User: Here is the target, ribosomal protein bS6 from Bacillota: MRPYELMYIVRPDIEEEKLTQVIEKFSNLIVKEGGEVTKTDKWGKRKLAYVINDKWSEGFYTLVHFNGQPEVVNELDRVMKLTEDVVRHMITRIEE

And here is the starting minibinder: NLKVEELSEEEKEELLEKIDIPLHVLNVMKEKGEPPEDRFARNLSYLELMKMFLKYAKEVAKKAKDPEIKKKAEKIIEGVKKLIKKNQ

Computed backbone of the complex, before any changes:
């Protein structure tokens, strides 16, 4: 298992209950695929570096550290691309 | 050096995505007063990374054939220029 960092940004007009559900969805997906979530850091609503989709200047940033095999990363990436509430996401390997 | 003219239009768009997402994260890290020491930025100084992002975004804006890819590149260029100004 290797340590990874997921950062993702959710559209700013999402309801707080739905944001919580989205965060839980990805944490549960990591575990379902054999990974282990080690940290979830909710940065809250923050400015984007520039406007996205000609309408959003803010987004909810969430940082997740997890351990897993590459298959967890591939499935997480795939599902996040299909999740319309997720505006941007990035998965990087944590180097020691 | 990466040669942008040799990339397919899809590869040019993928390159822009590799610039786009870190820009948003690094912007928030600077606002929080946290150093960009996390794993995705640790290989280069902040300004060196921004200058590299600017170089490649400009190359894509110049070389891309798809007008939507050009538009994305131009937005990234504007974002990087603002971040460079804030940190001079």

How does it sit?

Advisor: The binder's first helix lies across the target's strands at M7, W43, Y61, R88 and M90, and against the target loop carrying L48, A49 and Y50. A binder loop and the third helix add flanking contacts. All structures and effects on binding here are computed, not measured. Each mutant is compared with the parent sequence, meaning the best design so far.

User: Binder loop residue F40 rests on target M90. Does F40T improve binding, or is it a liability?

Advisor: It's a large predicted liability, with no reliable pose. Threonine is probably too small and polar to cover the methionine.

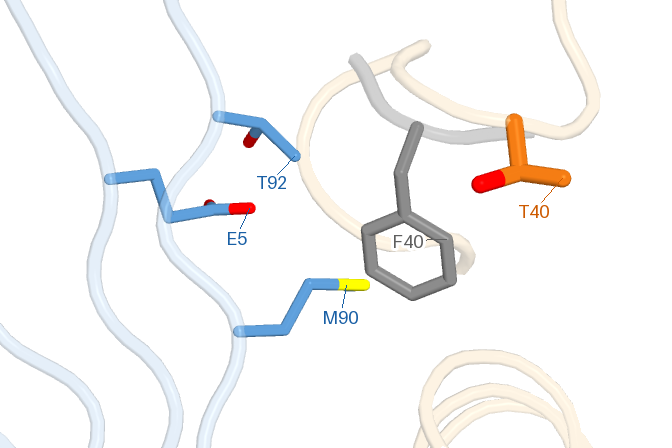
F40T near target E5, M90 and T92, with the old side chain gray, the new one orange and target residues blue. Each close-up shows one of several predicted models, with close polar atoms joined by dashes; the description keeps to bonds found in a majority of the models.

User: In helix 1, V28 touches target W43, R46 and Y61. Does V28I make the binder stickier?

Advisor: No, it's predicted to be less sticky, and its placement is uncertain. The site may lack room for another methyl group.

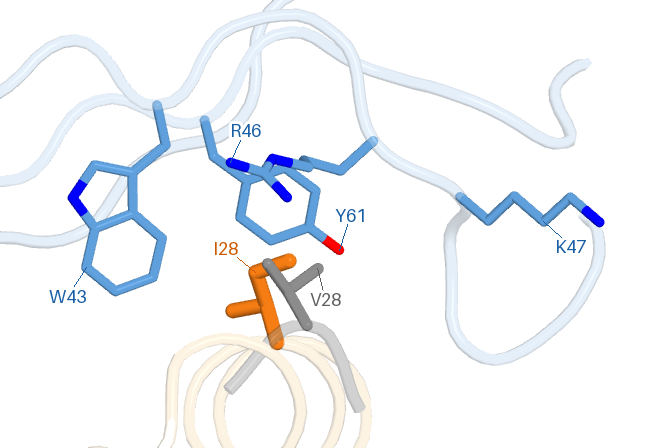
V28I with target W43, R46 and Y61.

User: Binder H24 nestles into the target loop, hydrogen-bonding to A49's backbone, while K75 in helix 3 pairs with target D54. Does H24E with K75E improve on the parent sequence?

Advisor: No, predicted binding declines sharply, leaving no dependable pose. Burying a charge at 24 or repelling target D54 could each be responsible.

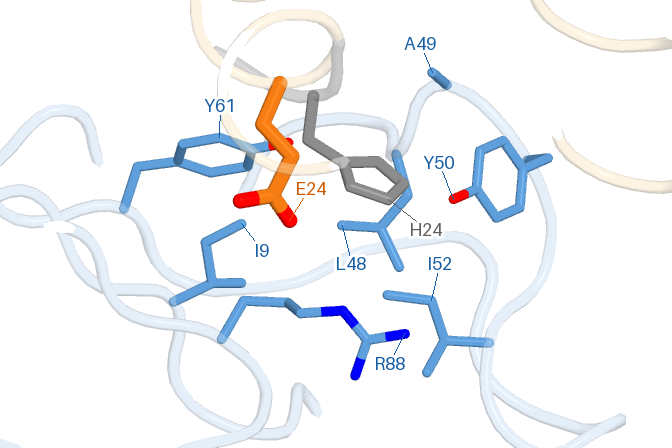
H24E laid onto the earlier pose, among target L48, A49, Y50 and Y61.

User: Binder D38, in the loop, and V80, in helix 3, make no steady target contact. Are D38K and V80A together a help or a liability?

Advisor: They improve predicted binding, and both enter the parent sequence. K38 grazes target R93, E95 and E96, and binder E31 gains a salt bridge to target R46. Lysine may suit that acidic tail, though the replacements' effects can't be separated.

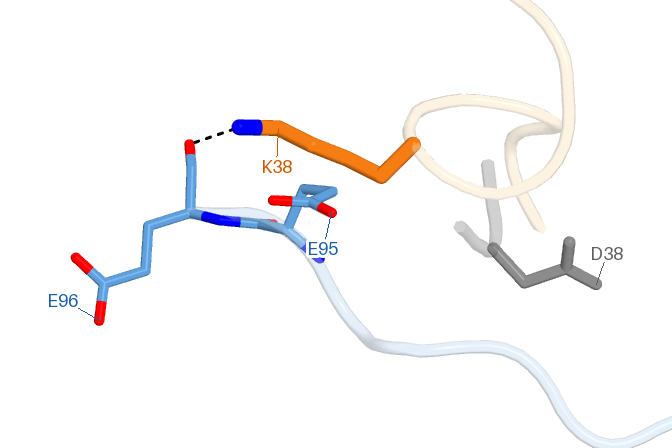
D38K near target E95 and E96, with the old binder laid onto the new pose.

User: Binder K32 lies on target W43, close to the like-charged R46, and binder K38 skims the tail. Do K32W and K38N make it stickier?

Advisor: No, far less sticky in the prediction, with no settled pose. Tryptophan may crowd the site, and asparagine gives up a possibly useful charge.

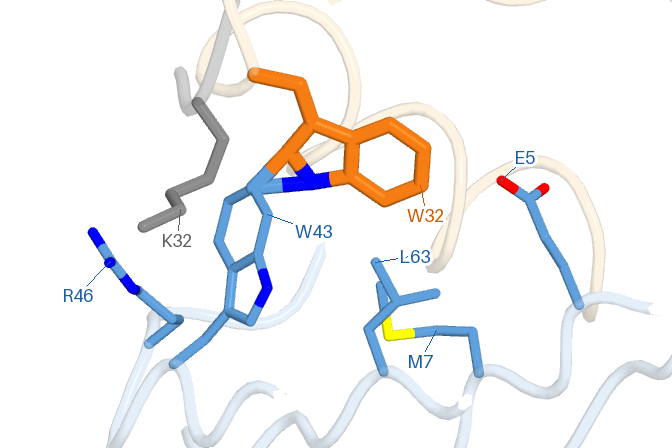
K32W with target M7, W43 and R46.

User: Binder loop residue R39 leans on target E5 and forms a salt bridge with it. Does R39K bind better than the parent sequence?

Advisor: No, modelled binding declines. Lysine keeps the bridge but loses the packing, suggesting that arginine's broad, flat end matters beyond its charge.

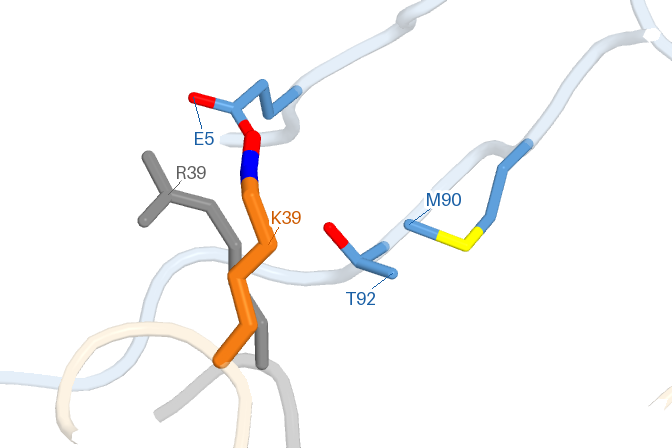
R39K with target E5, M90 and T92.

User: In helix 1, E31 pairs with target R46. Does E31K help or hurt?

Advisor: Neither; it's predicted to be neutral and isn't kept. K31 has no steady partner, so that salt bridge seems dispensable.

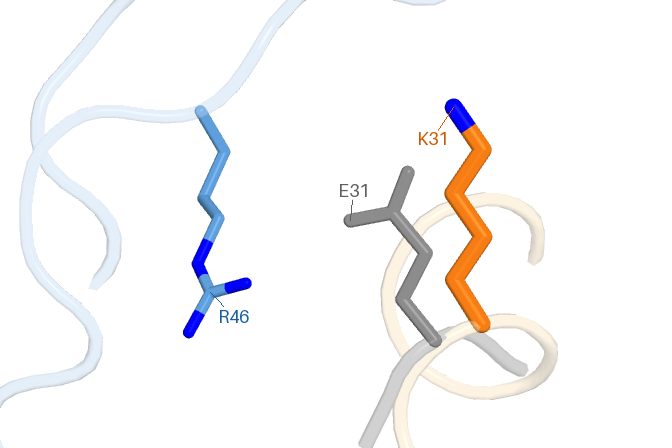
E31K beside target R46.

User: Binder I21 touches target R88 and M90, and binder H24 fits against target L48, A49, Y50 and I52. Do I21Y and H24F make it stickier?

Advisor: No, it's expected to be much less sticky, and no trustworthy pose emerges. Phenylalanine lacks histidine's hydrogen-bonding nitrogens, and either new ring may be too bulky.

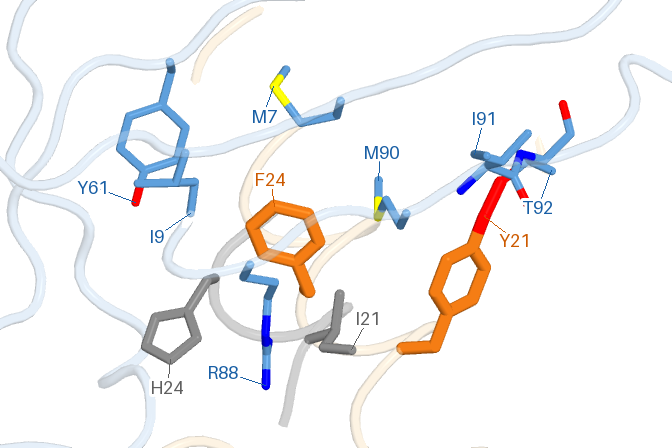
I21Y and H24F with target I9, Y61, R88 and M90.

User: Suppose H24F comes instead with V28W, replacing the valine against target W43, R46 and Y61. Does binding improve over the parent sequence?

Advisor: No, computed binding falls steeply, without a clear pose. Crowding at 28 would fit the V28I result, although H24F could also be responsible.

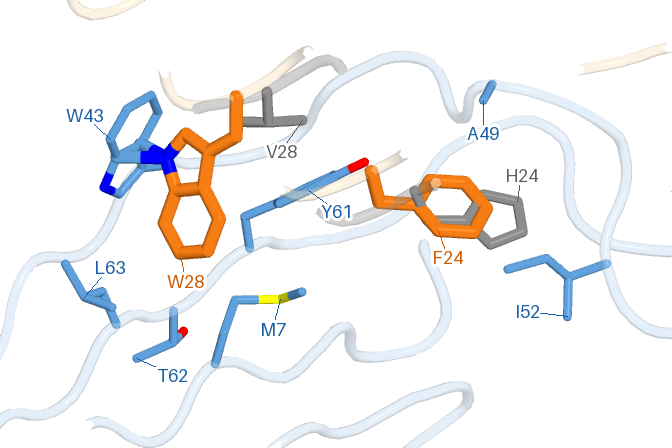
H24F and V28W with target W43, A49, I52 and Y61.

User: In helix 1, L23 lies against target Y50. Is L23V an improvement or a liability?

Advisor: A major predicted liability, with no reliable placement. Valine may fall short of the ring, and its branching near the backbone suits helices less well.

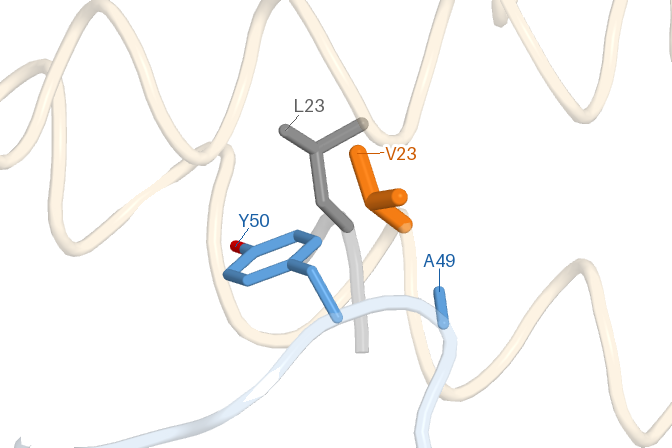
L23V with target A49 and Y50.

User: Binder D20 hydrogen-bonds to target Y50 and pairs with target R88. Does D20Y, with H24S at the loop-gripping histidine, make it stickier?

Advisor: No, predicted stickiness drops greatly and the pose is unresolved. Tyrosine can't form the salt bridge and serine probably leaves a gap, so either could matter.

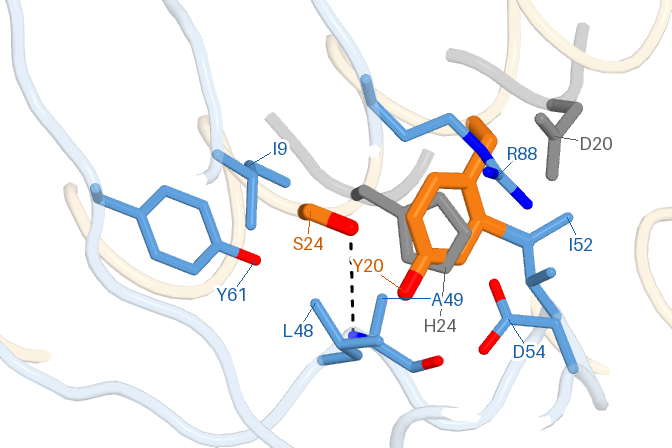
D20Y and H24S with target L48, A49, I52 and R88.

User: Binder N27 now hydrogen-bonds to the backbone of target K47, and binder R39 pairs with target E5. Do N27I and R39E improve on the parent sequence?

Advisor: No, predicted binding is far weaker, with no convincing pose. Isoleucine's side chain can't make that hydrogen bond, and glutamate may repel target E5.

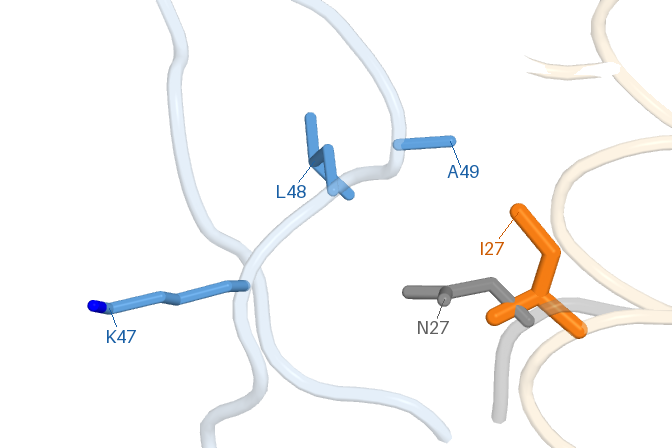
N27I with target K47, L48 and A49.

User: In helix 1, M29 touches target W43. Does M29I help or hurt when R39Y also replaces target E5's partner?

Advisor: The pair hurts predicted binding. Both new side chains contact target W43, but the salt bridge to E5 disappears, which may explain the decline.

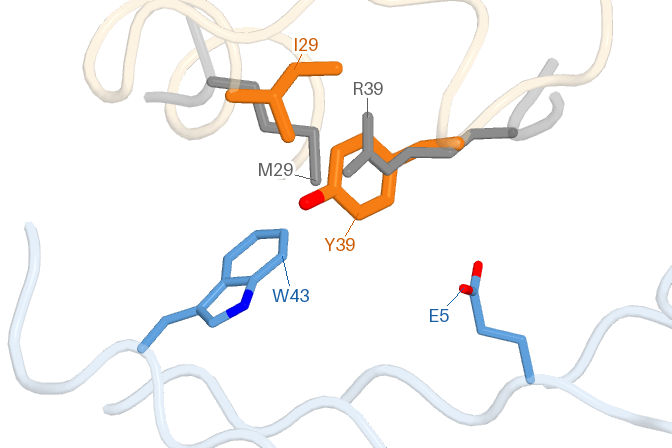
M29I and R39Y with target E5 and W43, the old binder laid onto the new pose.

User: Binder I21 sits against target R88 and M90. Does I21T make it stickier?

Advisor: Yes, it's predicted to be stickier, and I21T joins the parent sequence. T21 still touches target R88 but leaves M90. A smaller, polar group may suit the arginine's surroundings, though no new contact explains the gain.

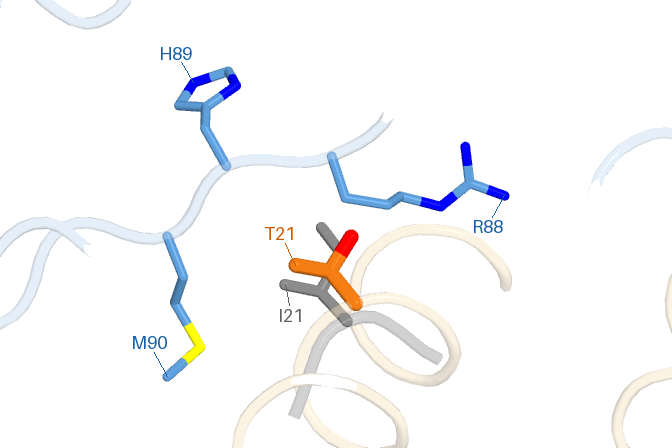
I21T with target R88, H89 and M90.

User: Binder D20 still links target Y50 and R88. Does D20I alone bind better than the parent sequence?

Advisor: No, modelled binding declines greatly. I20 touches target R88 but loses both the salt bridge and the hydrogen bond to target Y50. Binder E17 and T21 form new polar contacts with R88, apparently without compensating.

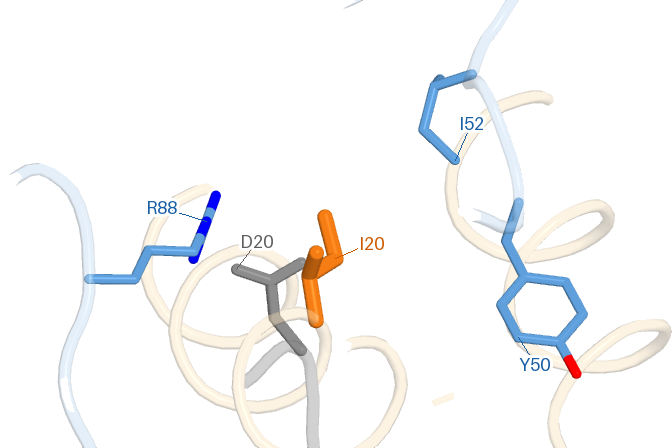
D20I with target Y50, I52 and R88.

User: Binder V25 meets target M7 and M90, and binder F40 also covers M90. Are V25L and F40Y an improvement or a liability?

Advisor: A large predicted liability. L25 additionally reaches target I9, Y61 and H89, and Y40 stays on M90, but binder P22 loses target M90 and binder H24 loses target L48. The added bulk may shift the helix, so touching more need not mean fitting better.

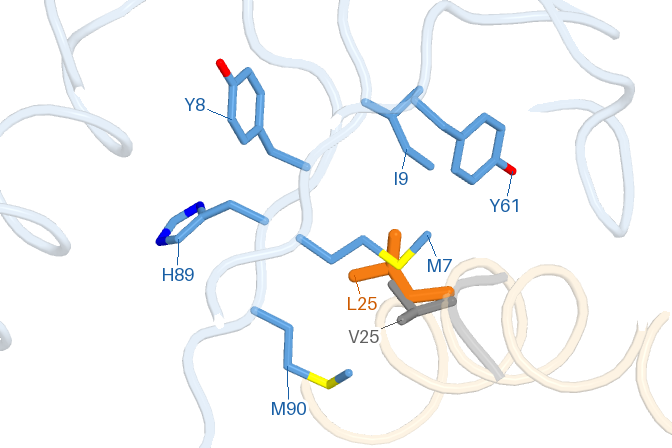
V25L with target M7, I9, Y61, H89 and M90.

User: In helix 1, P22 touches target M90, while K30 has no steady target contact. Do P22R and K30M make the binder stickier?

Advisor: Yes, stickier by prediction, and both are carried forward. R22 stays against target M90, and M30 still has no partner. Binder E17 gains a salt bridge to target R88, and H24's hydrogen bond moves from the backbone of target A49 to that of Y50. Removing proline may steady the helix, but neither replacement is tested alone.

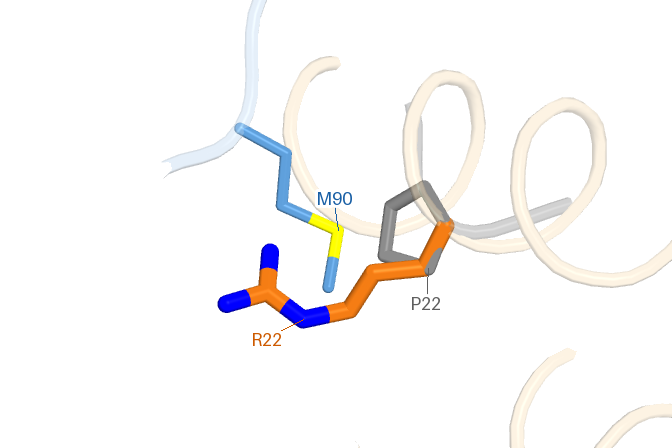
P22R beside target M90.

User: Binder V25 rests on target M7 and M90, while I76 in helix 3 only brushes target Y50. Do V25G and I76V improve on the parent sequence?

Advisor: No, predicted binding drops steeply, with no dependable pose. Glycine probably leaves a cavity and loosens the helix, though I76V may contribute.

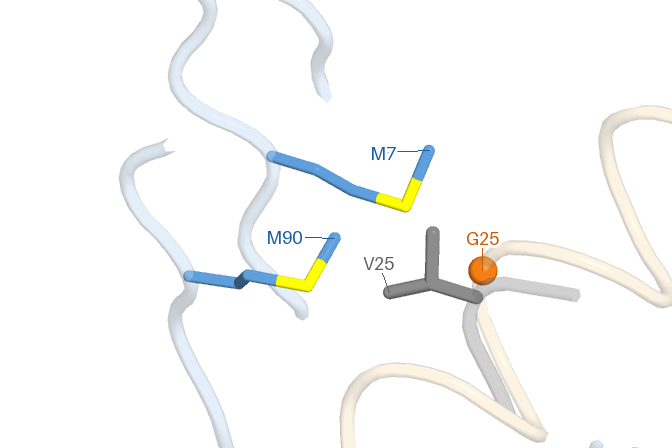
V25G with target M7 and M90.

User: Which design is best overall?

Advisor: The one carrying I21T, P22R, K30M, D38K and V80A: NLKVEELSEEEKEELLEKIDTRLHVLNVMMEKGEPPEKRFARNLSYLELMKMFLKYAKEVAKKAKDPEIKKKAEKIIEGAKKLIKKNQ

It is predicted to bind far better than the start, with a confidently modelled interface.

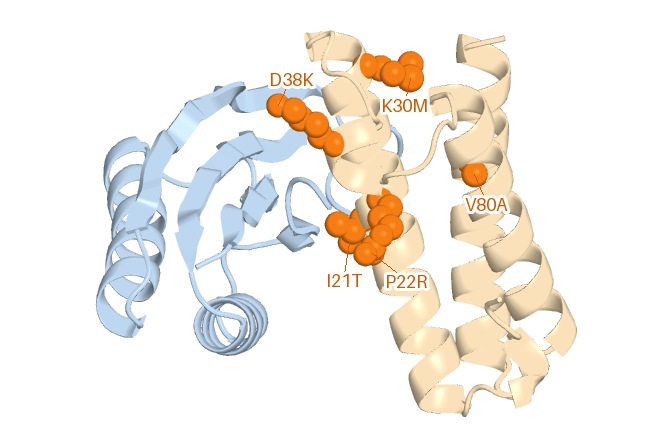
The final complex, with the target pale blue, the binder pale orange and side chains that differ from the start as orange spheres.

User: What does this target want from a binder?

Advisor: The predictions favor a closely fitted helix. On the binder, that means aspartate at 20 to link target Y50 and R88, a small polar threonine at 21, and leucine at 23 against Y50. They also favor histidine at 24 in the target loop and compact valines at 25 and 28 over the strands, although 24 and 25 change only alongside other positions. In the binder's loop, they favor arginine at 39 for target E5 and phenylalanine at 40 for target M90. Lysine at 38 and a replacement for proline at 22 may help, while the charge at 31 seems to matter little.

The predictions argue against adding bulk at 25 or 28, shrinking the hydrophobic side chains at 23, 25 or 40, and giving up the charged partners of target R88 and E5 at 20 and 39.